# Reshaping a minibinder against a bacterial YhcG nuclease domain protein

The starting design was a 69-residue minibinder, modelled against a bacterial YhcG PDDEXK nuclease domain-containing protein.

Target sequence: MDLLFFHRRLRCLVIVELKLGDFSYADAGQMHLYLNYARENWMYANENPPVGLILCNRKDEAIAHYALEGLPNKVMAAEYQMVLPDEKLLAAELERTRRTLEQRKLSGDDPNSINEHDPV

Starting design: SEEEALERFARELERLLGAEVEVDLEEEEDEEVVRLFLVIIIRDENGNIIKRQRILIPSVPKEEVEESQ

Co-folded model of the target and the binder:
Amino acid sequence: MDLLFFHRRLRCLVIVELKLGDFSYADAGQMHLYLNYARENWMYANENPPVGLILCNRKDEAIAHYALEGLPNKVMAAEYQMVLPDEKLLAAELERTRRTLEQRKLSGDDPNSINEHDPV
Amino acid sequence: SEEEALERFARELERLLGAEVEVDLEEEEDEEVVRLFLVIIIRDENGNIIKRQRILIPSVPKEEVEESQ
Repeated sequence: MDLLFFHRRLRCLVIVELKLGDFSYADAGQMHLYLNYARENWMYANENPPVGLILCNRKDEAIAHYALEGLPNKVMAAEYQMVLPDEKLLAAELERTRRTLEQRKLSGDDPNSINEHDPV
Repeated sequence: SEEEALERFARELERLLGAEVEVDLEEEEDEEVVRLFLVIIIRDENGNIIKRQRILIPSVPKEEVEESQ
């Protein structure tokens, strides 16, 4: 969601997701879904499989290991310590959640700001 | 585009952090792989770098980066 582009040298799509809180199993599953979708729908024959990076505030090494081990997609998780107090991190997560719920309440369910793909 | 995507991501981070953020890509390669790094730079109001981090994106084998254009 947060960063999606095609890298010409690598010839693959790159997906980066920003998670304001701790890395979780759900984050790995969501990235895996994005990469599978991109591979099946946006990848051309002479391109490489898409890759993913999950940026999070904190990463439990055991959770990251088990959540990412064995998945067929190239995904890494990395800590990027946000210079924010915990209360601001929580507020930002709640705001992102609220926006998602508001979009779901809108008639027509218009999440059309995602899936920007430029393979050329 | 790549540039538009990186710029949008930088502006999102600026909103969250309350600081000036620059997001770039760097490449490194050896005999077997091409490595891509996401580079995030945070600056204070005077332009001084507060934090700079290079984050490795999953690598692509060099045989797969052989260009076809």

The binder presented a helix and three strands to the target. Its helix laid Leu6, Phe9, Leu13 and Leu16 across a hydrophobic patch formed by target Leu3, Leu18 and Leu20. Glu27 and Glu29 on its first strand formed salt bridges with target Arg9, while its third strand ran past target Val14, Leu53, Met76 and Tyr80.

All structures and effects on binding here were computed, not measured, and reflect how a structure prediction model judged the interface.

## Candidate 1

With Glu2→Ile and Gln69→Glu, predicted binding deteriorated relative to the starting design. Binder position 2 rested against target Phe5 before and after, and position 69 had no lasting contact. Elsewhere, binder Leu36 reached target Phe5, but Ile40 lost target Tyr80. The contacts offered no clear explanation, and the starting design was kept.

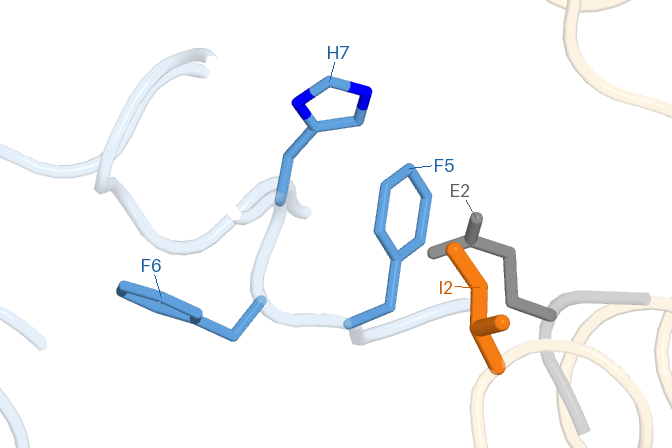
Glu2→Ile beside target Phe5, Phe6 and His7, with the old side chain gray, the new one orange and target residues blue. In every panel, a dashed line is a polar contact in that particular model; a bond that most other predictions lack is treated as absent in the text.

## Candidate 2

The consequence of Glu12→Lys, Lys51→Arg and Glu66→Leu for complex formation was a predicted gain. On the binder's helix, Glu12 had sat near the like charge of target Asp2, and lysine turned that pairing into a salt bridge. Arg51 kept a hydrogen bond to the backbone of target Gln81 and added packing and hydrogen bonding with target Tyr80. Leu66, in a previously unengaged loop position, leaned on target Arg11. Any of these could have helped, and all three were carried forward.

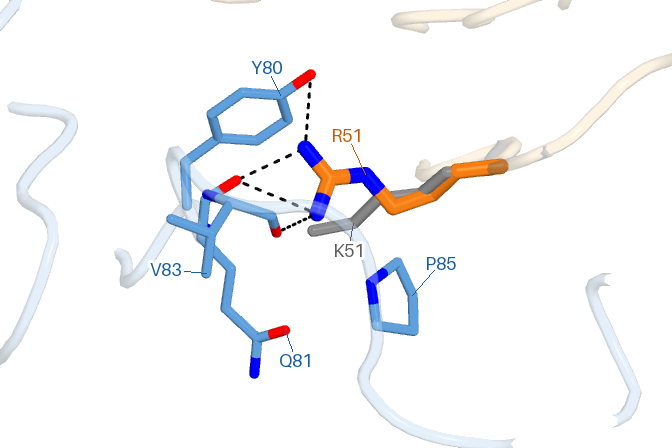
Lys51→Arg near target Tyr80, Gln81 and Val83, with the old binder laid onto the new pose.

## Candidate 3

The binder was modified through Phe9→Tyr, Lys12→Tyr and Leu13→Glu, and its predicted affinity fell sharply. The model could no longer place it reliably. Binder Phe9 and Leu13 had both covered target Leu18, so a hydroxyl and a charge were probably unwelcome in that greasy patch. Tyrosine also could not replace Lys12's salt bridge to target Asp2.

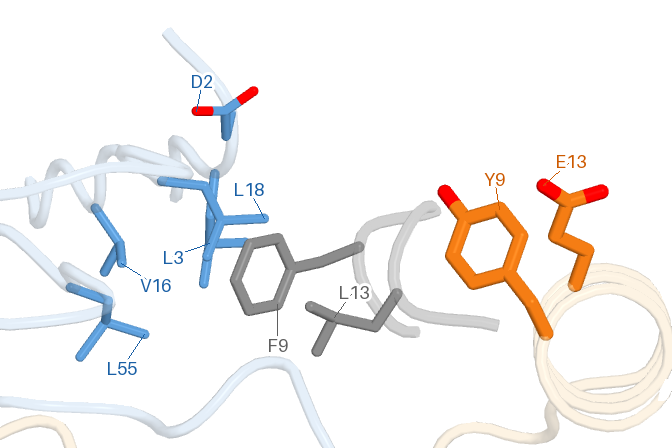
Phe9→Tyr and Leu13→Glu laid onto the earlier design's pose, near target Asp2, Leu3 and Leu18.

## Candidate 4

As a result of Leu56→Phe and Pro58→Thr, predicted affinity was gained. Both sat on the binder's third strand. Phe56 stayed against target Met76, whose sulfur-bearing side chain generally pairs well with aromatic rings. Pro58 had touched target Val51, Gly52 and Lys74 through Met76, whereas Thr58 kept only Val51. Threonine suits a strand better than proline, which may have outweighed the lost contacts. This became the best design so far.

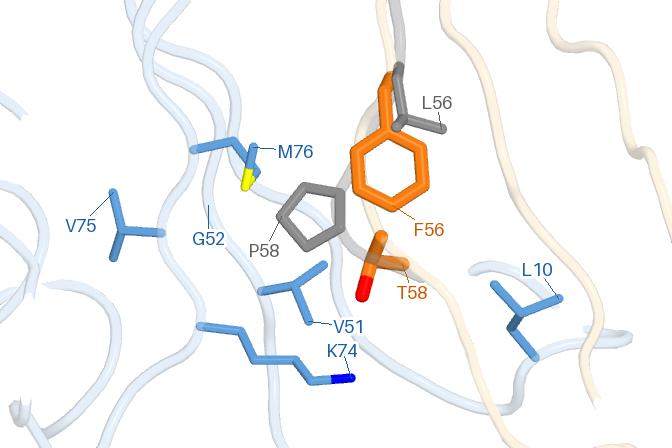
Pro58→Thr and Leu56→Phe near target Val51, Lys74 and Met76.

## Candidate 5

Ile57→Phe and Leu66→Trp amounted to a predicted setback. Binder Ile57 had nestled against target Val14, and the ring extended to target Val16, Val51, Gly52 and Leu53. Trp66 kept its backbone hydrogen bond with target Arg9 but no longer packed against that residue. The larger side chains may have fitted awkwardly despite the wider reach at position 57.

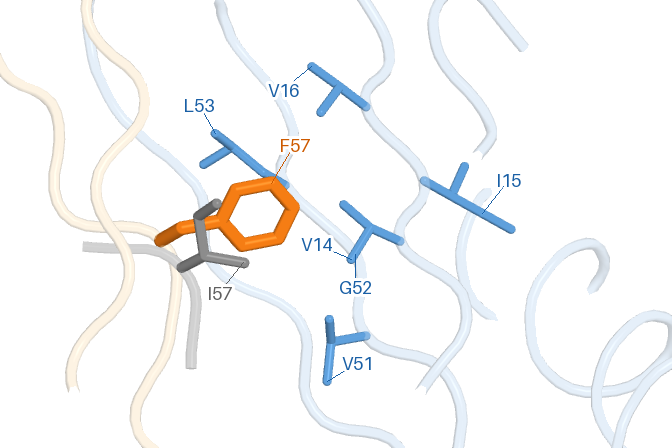
Ile57→Phe among target Val14, Val16, Val51 and Leu53.

## Candidate 6

For Glu2→Asp, Lys12→Val and Val60→Asn, modelled binding weakened against the best design so far. Binder Asp2 still met target Phe5, and Asn60 stayed on target Leu10 while adding a hydrogen bond to target Lys74. Val12, however, gave up the salt bridge with target Asp2 and only grazed target Leu18, a plausible source of the loss.

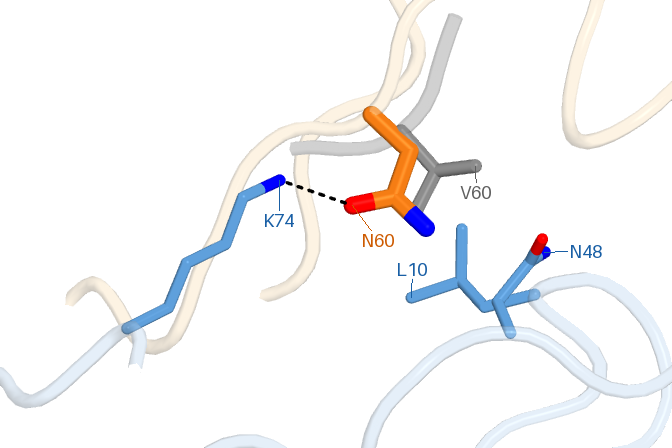
Val60→Asn near target Leu10, Asn48 and Lys74.

## Candidate 7

Glu29→Tyr, Arg51→Gln and Glu64→Met brought a predicted loss in complex formation. Binder Tyr29 replaced a salt bridge to target Arg9 with a neutral hydrogen bond and packing. Gln51 left target Tyr80 for Met82 and Val83, and Met64 lost a backbone hydrogen bond to target Arg11. The new contacts apparently did not repay the old ones.

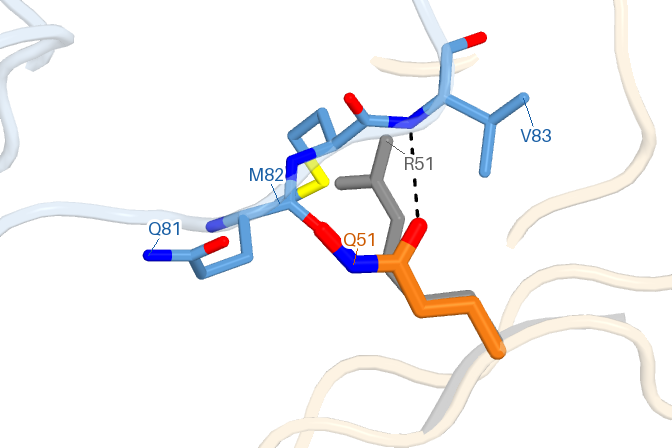
Arg51→Gln near target Gln81, Met82 and Val83, with the old binder laid onto the new pose.

## Candidate 8

When the binder took on Lys12→Glu, Ile40→Val and Gln53→Phe, its computed affinity fell. Binder Glu12 gave up the salt bridge to target Asp2 and lay against target Met1. Val40 and Phe53 both left target Tyr80 for Met82, which the valine scarcely reached. Either the lost charge pair or the loosened hold on that tyrosine could have been responsible.

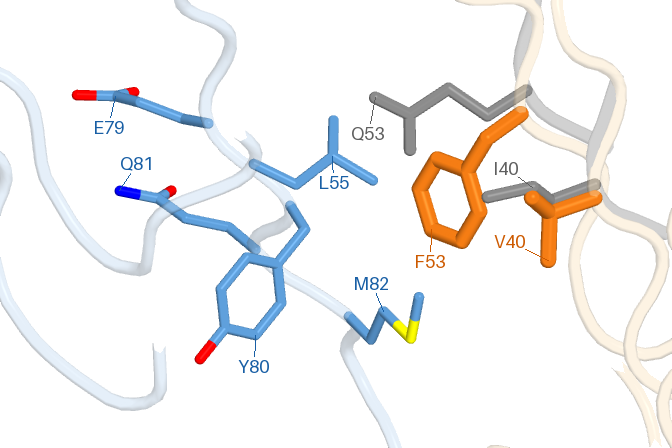
Gln53→Phe and Ile40→Val near target Glu79, Tyr80 and Met82.

## Candidate 9

As a result of Phe9→Leu and Leu16→Tyr, predicted affinity was lost. Binder Leu9 kept target Leu3 and Leu18 but no longer reached Asp2, while Tyr16 added target Met82 to its contact with Leu20. Binder Leu6, Leu17 and Ile57 each lost a hydrophobic contact, suggesting that the helix and its surroundings sat less snugly.

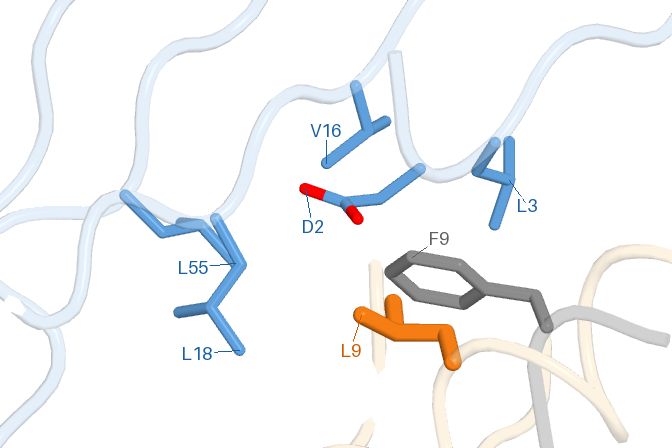
Phe9→Leu near target Asp2, Leu3 and Leu18.

## Candidate 10

Ser59→Ala and Ser68→Asn were predicted to be a neutral change. Binder position 59 bonded to target Lys74 through its backbone, which alanine could do equally well. Position 68 stayed clear of the target. Neither mutation was retained.

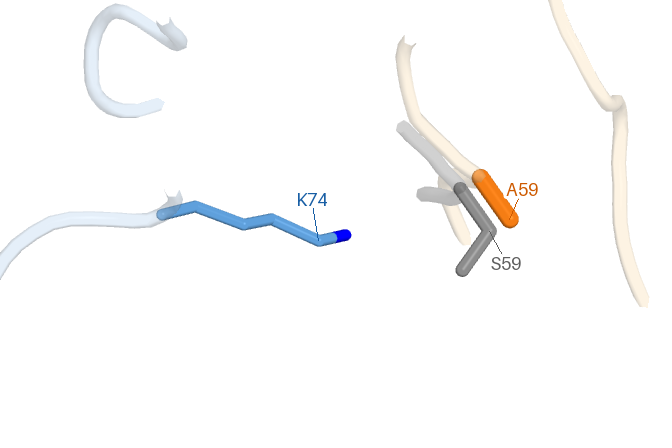
Ser59→Ala beside target Lys74.

## Candidate 11

With Glu2→Tyr, Leu36→Asn and Leu66→Phe, predicted binding deteriorated greatly. Binder Tyr2 remained on target Phe5. Asn36, on the second strand, traded packing against target His7 for a hydrogen bond, while binder Glu27 lost its own bond to that histidine. Phe66, like tryptophan earlier, stopped packing against target Arg9. A polar group in Leu36's place may have unsettled this region.

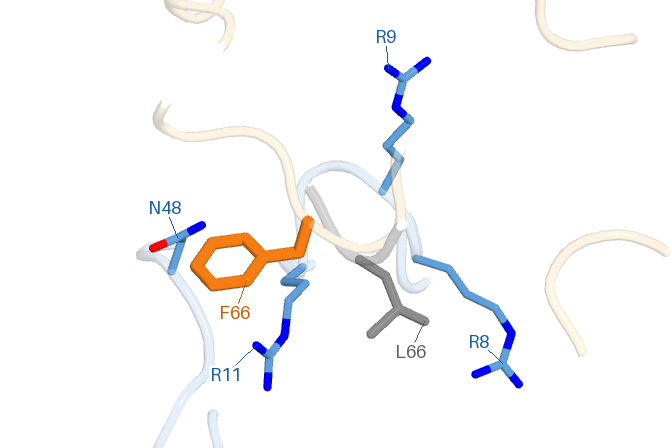
Leu66→Phe near target Arg9, Arg11 and Asn48.

## Candidate 12

Glu7→Arg and Glu67→Pro made no clear difference to predicted complex formation. Binder position 7 did not engage the target. Pro67 surrendered a salt bridge to target Arg9, while binder Leu66 gained a backbone hydrogen bond to it. That salt bridge therefore seemed dispensable or compensated. The best design so far stayed unchanged.

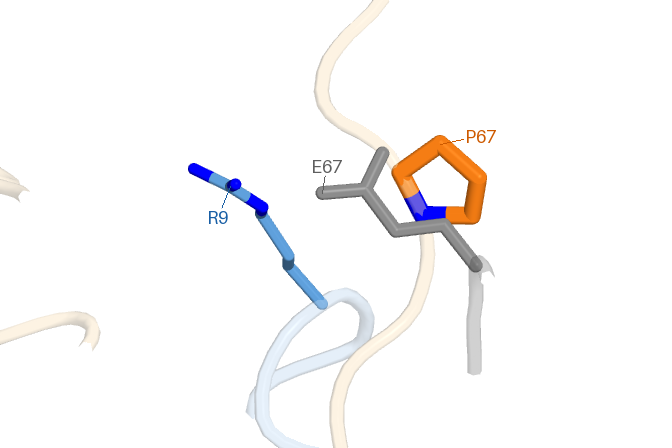
Glu67→Pro beside target Arg9.

## Candidate 13

Through Leu13→Ile, Arg51→Asn and Ile57→Tyr, the binder's modelled affinity dropped steeply. Binder Ile13 only brushed target Leu18, and the short Asn51 lost the hydrogen bonds to target Tyr80 and Gln81. Tyr57 spread much as phenylalanine had and bonded to the backbone of target Ile15 and Val51. Those additions evidently did not rescue the combination.

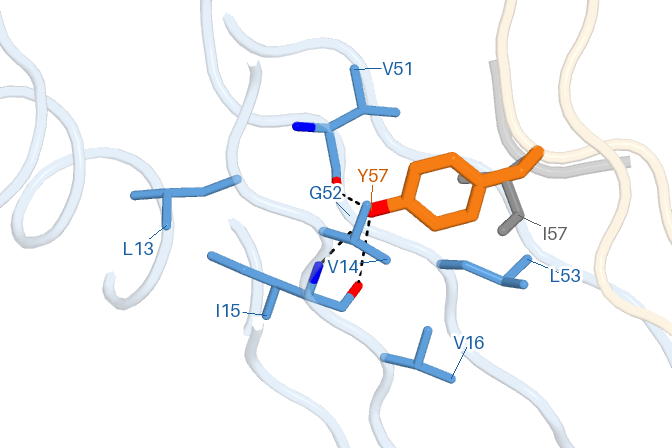
Ile57→Tyr among target Val14, Ile15, Val16, Val51 and Leu53.

## Candidate 14

Following Glu27→His and Glu29→Lys, affinity was predicted to decline. Both of the first strand's salt bridges to target Arg9 disappeared, along with the hydrogen bond to target His7. Binder His27 hardly reached the arginine, and Lys29 had no lasting partner. This basic part of the target appeared to favor acidic neighbours.

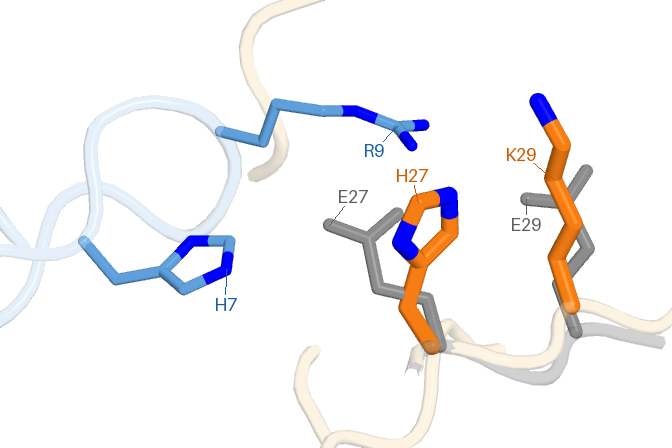
Glu27→His and Glu29→Lys near target His7 and Arg9.

## Candidate 15

Gly18→Ala, Leu36→Met and Ile40→Thr added up to a large predicted setback. No dependable binding arrangement emerged. Binder Gly18 had lain in a loop at the interface's edge, Leu36 against target His7 and Leu10, and Ile40 against target Tyr80. Altered packing on the second strand or reduced loop flexibility might have been the cause.

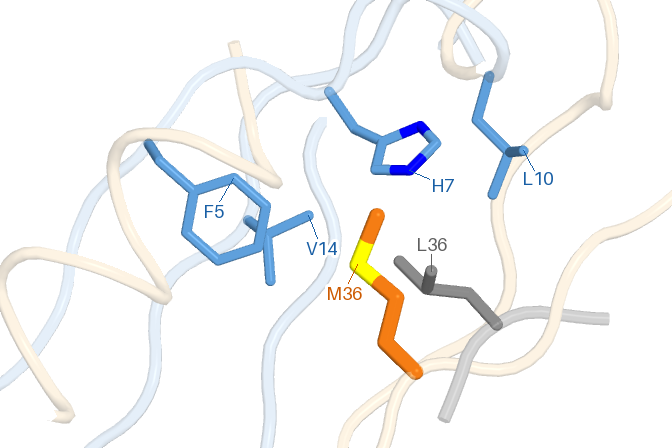
Leu36→Met laid onto the earlier design's pose, near target His7, Leu10 and Val14.

## Candidate 16

For Leu38→Asp, Ile50→Met and Ile57→Val, computed binding worsened drastically. The model again failed to settle on a placement. Binder Leu38 had only light contacts, but it faced hydrophobic target Leu3, Val16, Leu53 and Leu55, where burying a charge would probably be costly. Binder Ile50 had been peripheral, and valine at position 57 offered target Val14 less bulk.

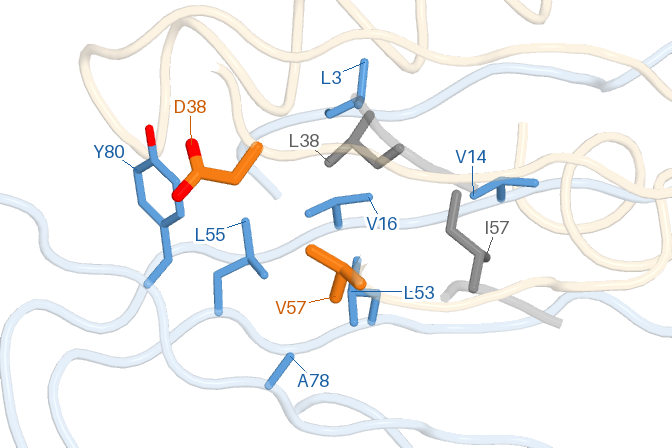
Ile57→Val and Leu38→Asp laid onto the earlier design's pose, near target Leu3, Val14, Val16, Leu53 and Leu55.

## Candidate 17

The consequence of Lys12→Pro, Gly18→Asn and Val65→Phe was a large predicted loss in complex formation. The binder shifted on the target. Its Pro12 lost the salt bridge to target Asp2 and probably strained the helix, since proline cannot donate a backbone hydrogen bond. Asn18 had no stable contact, and Phe65 lost the valine's hold on target Arg9.

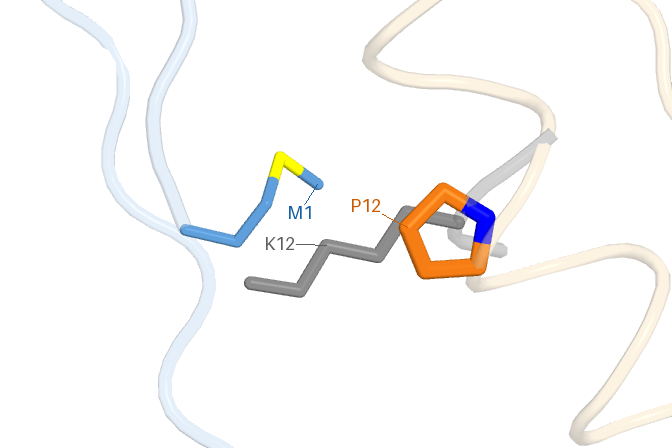
Lys12→Pro near target Met1, with the old binder laid onto the new pose.

## Candidate 18

The binder was altered by Leu13→Val, Glu27→Lys and Glu64→Thr, and its predicted affinity fell a long way. Binder Val13, like isoleucine before it, scarcely reached target Leu18. Lys27 put a positive charge beside target Arg9, replacing attraction with likely repulsion. Thr64 still bonded to target Arg11 and Asn48, making it the least obvious suspect.

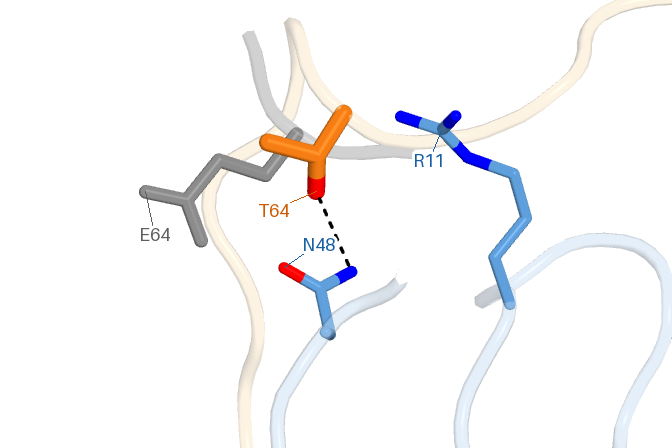
Glu64→Thr near target Arg11 and Asn48.

## Candidate 19

As a result of Asp30→Thr, Ile42→Val and Gln53→Asn, predicted affinity was gained. Binder Thr30 stayed away from the target, while Val42 settled against target Leu84, which isoleucine had only skimmed. Asn53 lost a hydrogen bond to the backbone of target Glu79 but, unlike the earlier phenylalanine, stayed on Tyr80. Binder Arg51 gained a bond to the backbone of target Val83. The shorter side chains may have allowed a closer fit, and all three mutations were kept.

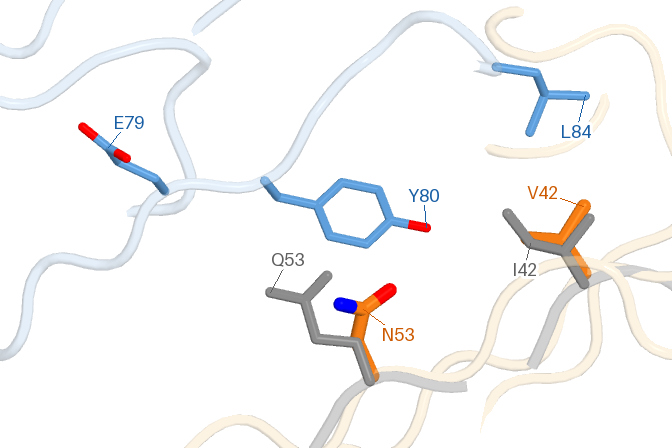
Gln53→Asn and Ile42→Val near target Glu79, Tyr80 and Leu84.

## The resulting design and what the target favors

Candidate 19 was the best overall, combining the mutations of candidates 2, 4 and 19. Its interface was modelled confidently, and its predicted binding far exceeded that of the start.

Final design: SEEEALERFARKLERLLGAEVEVDLEEEETEEVVRLFLVIIVRDENGNIIRRNRIFITSVPKEEVLESQ

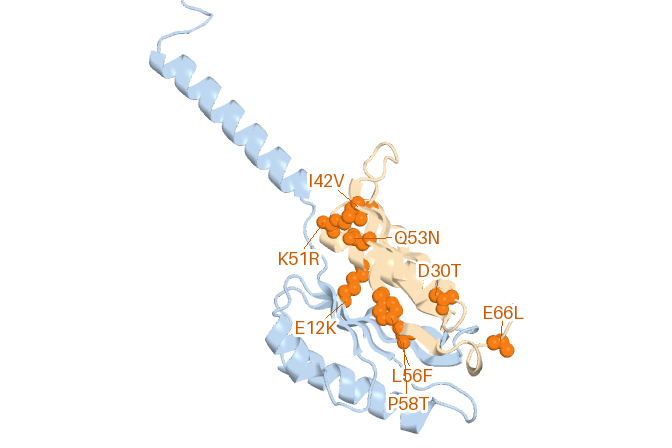
The whole final complex, with the target pale blue, the binder pale orange and side chains that differ from the start as orange spheres.

Because mutations always came in groups, each single-position preference remains an inference. The predictions favored a hydrophobic centre, with binder Phe9 and Leu13 over target Leu18, Leu36 against target His7 and Leu10, Leu38 facing the nonpolar strands, and Ile57 on target Val14. Around it they favored complementary charges: binder Lys12 for target Asp2, and Glu27 and Glu29 for target Arg9.

Along the target's stretch from Tyr80 to Leu84, the preferred binder combined a long, hydrogen-bonding Arg51 with Ile40 and compact Val42 and Asn53. Elsewhere it placed aromatic Phe56 on target Met76, strand-friendly Thr58 on target Val51, and Leu66 against target Arg9 and Arg11.

The predictions argued against polar or charged groups in the hydrophobic centre, proline within the helix, positive charge facing target Arg9, β-branched residues at binder position 13, and aromatic rings at binder positions 57 and 66, even where a ring touched more of the target.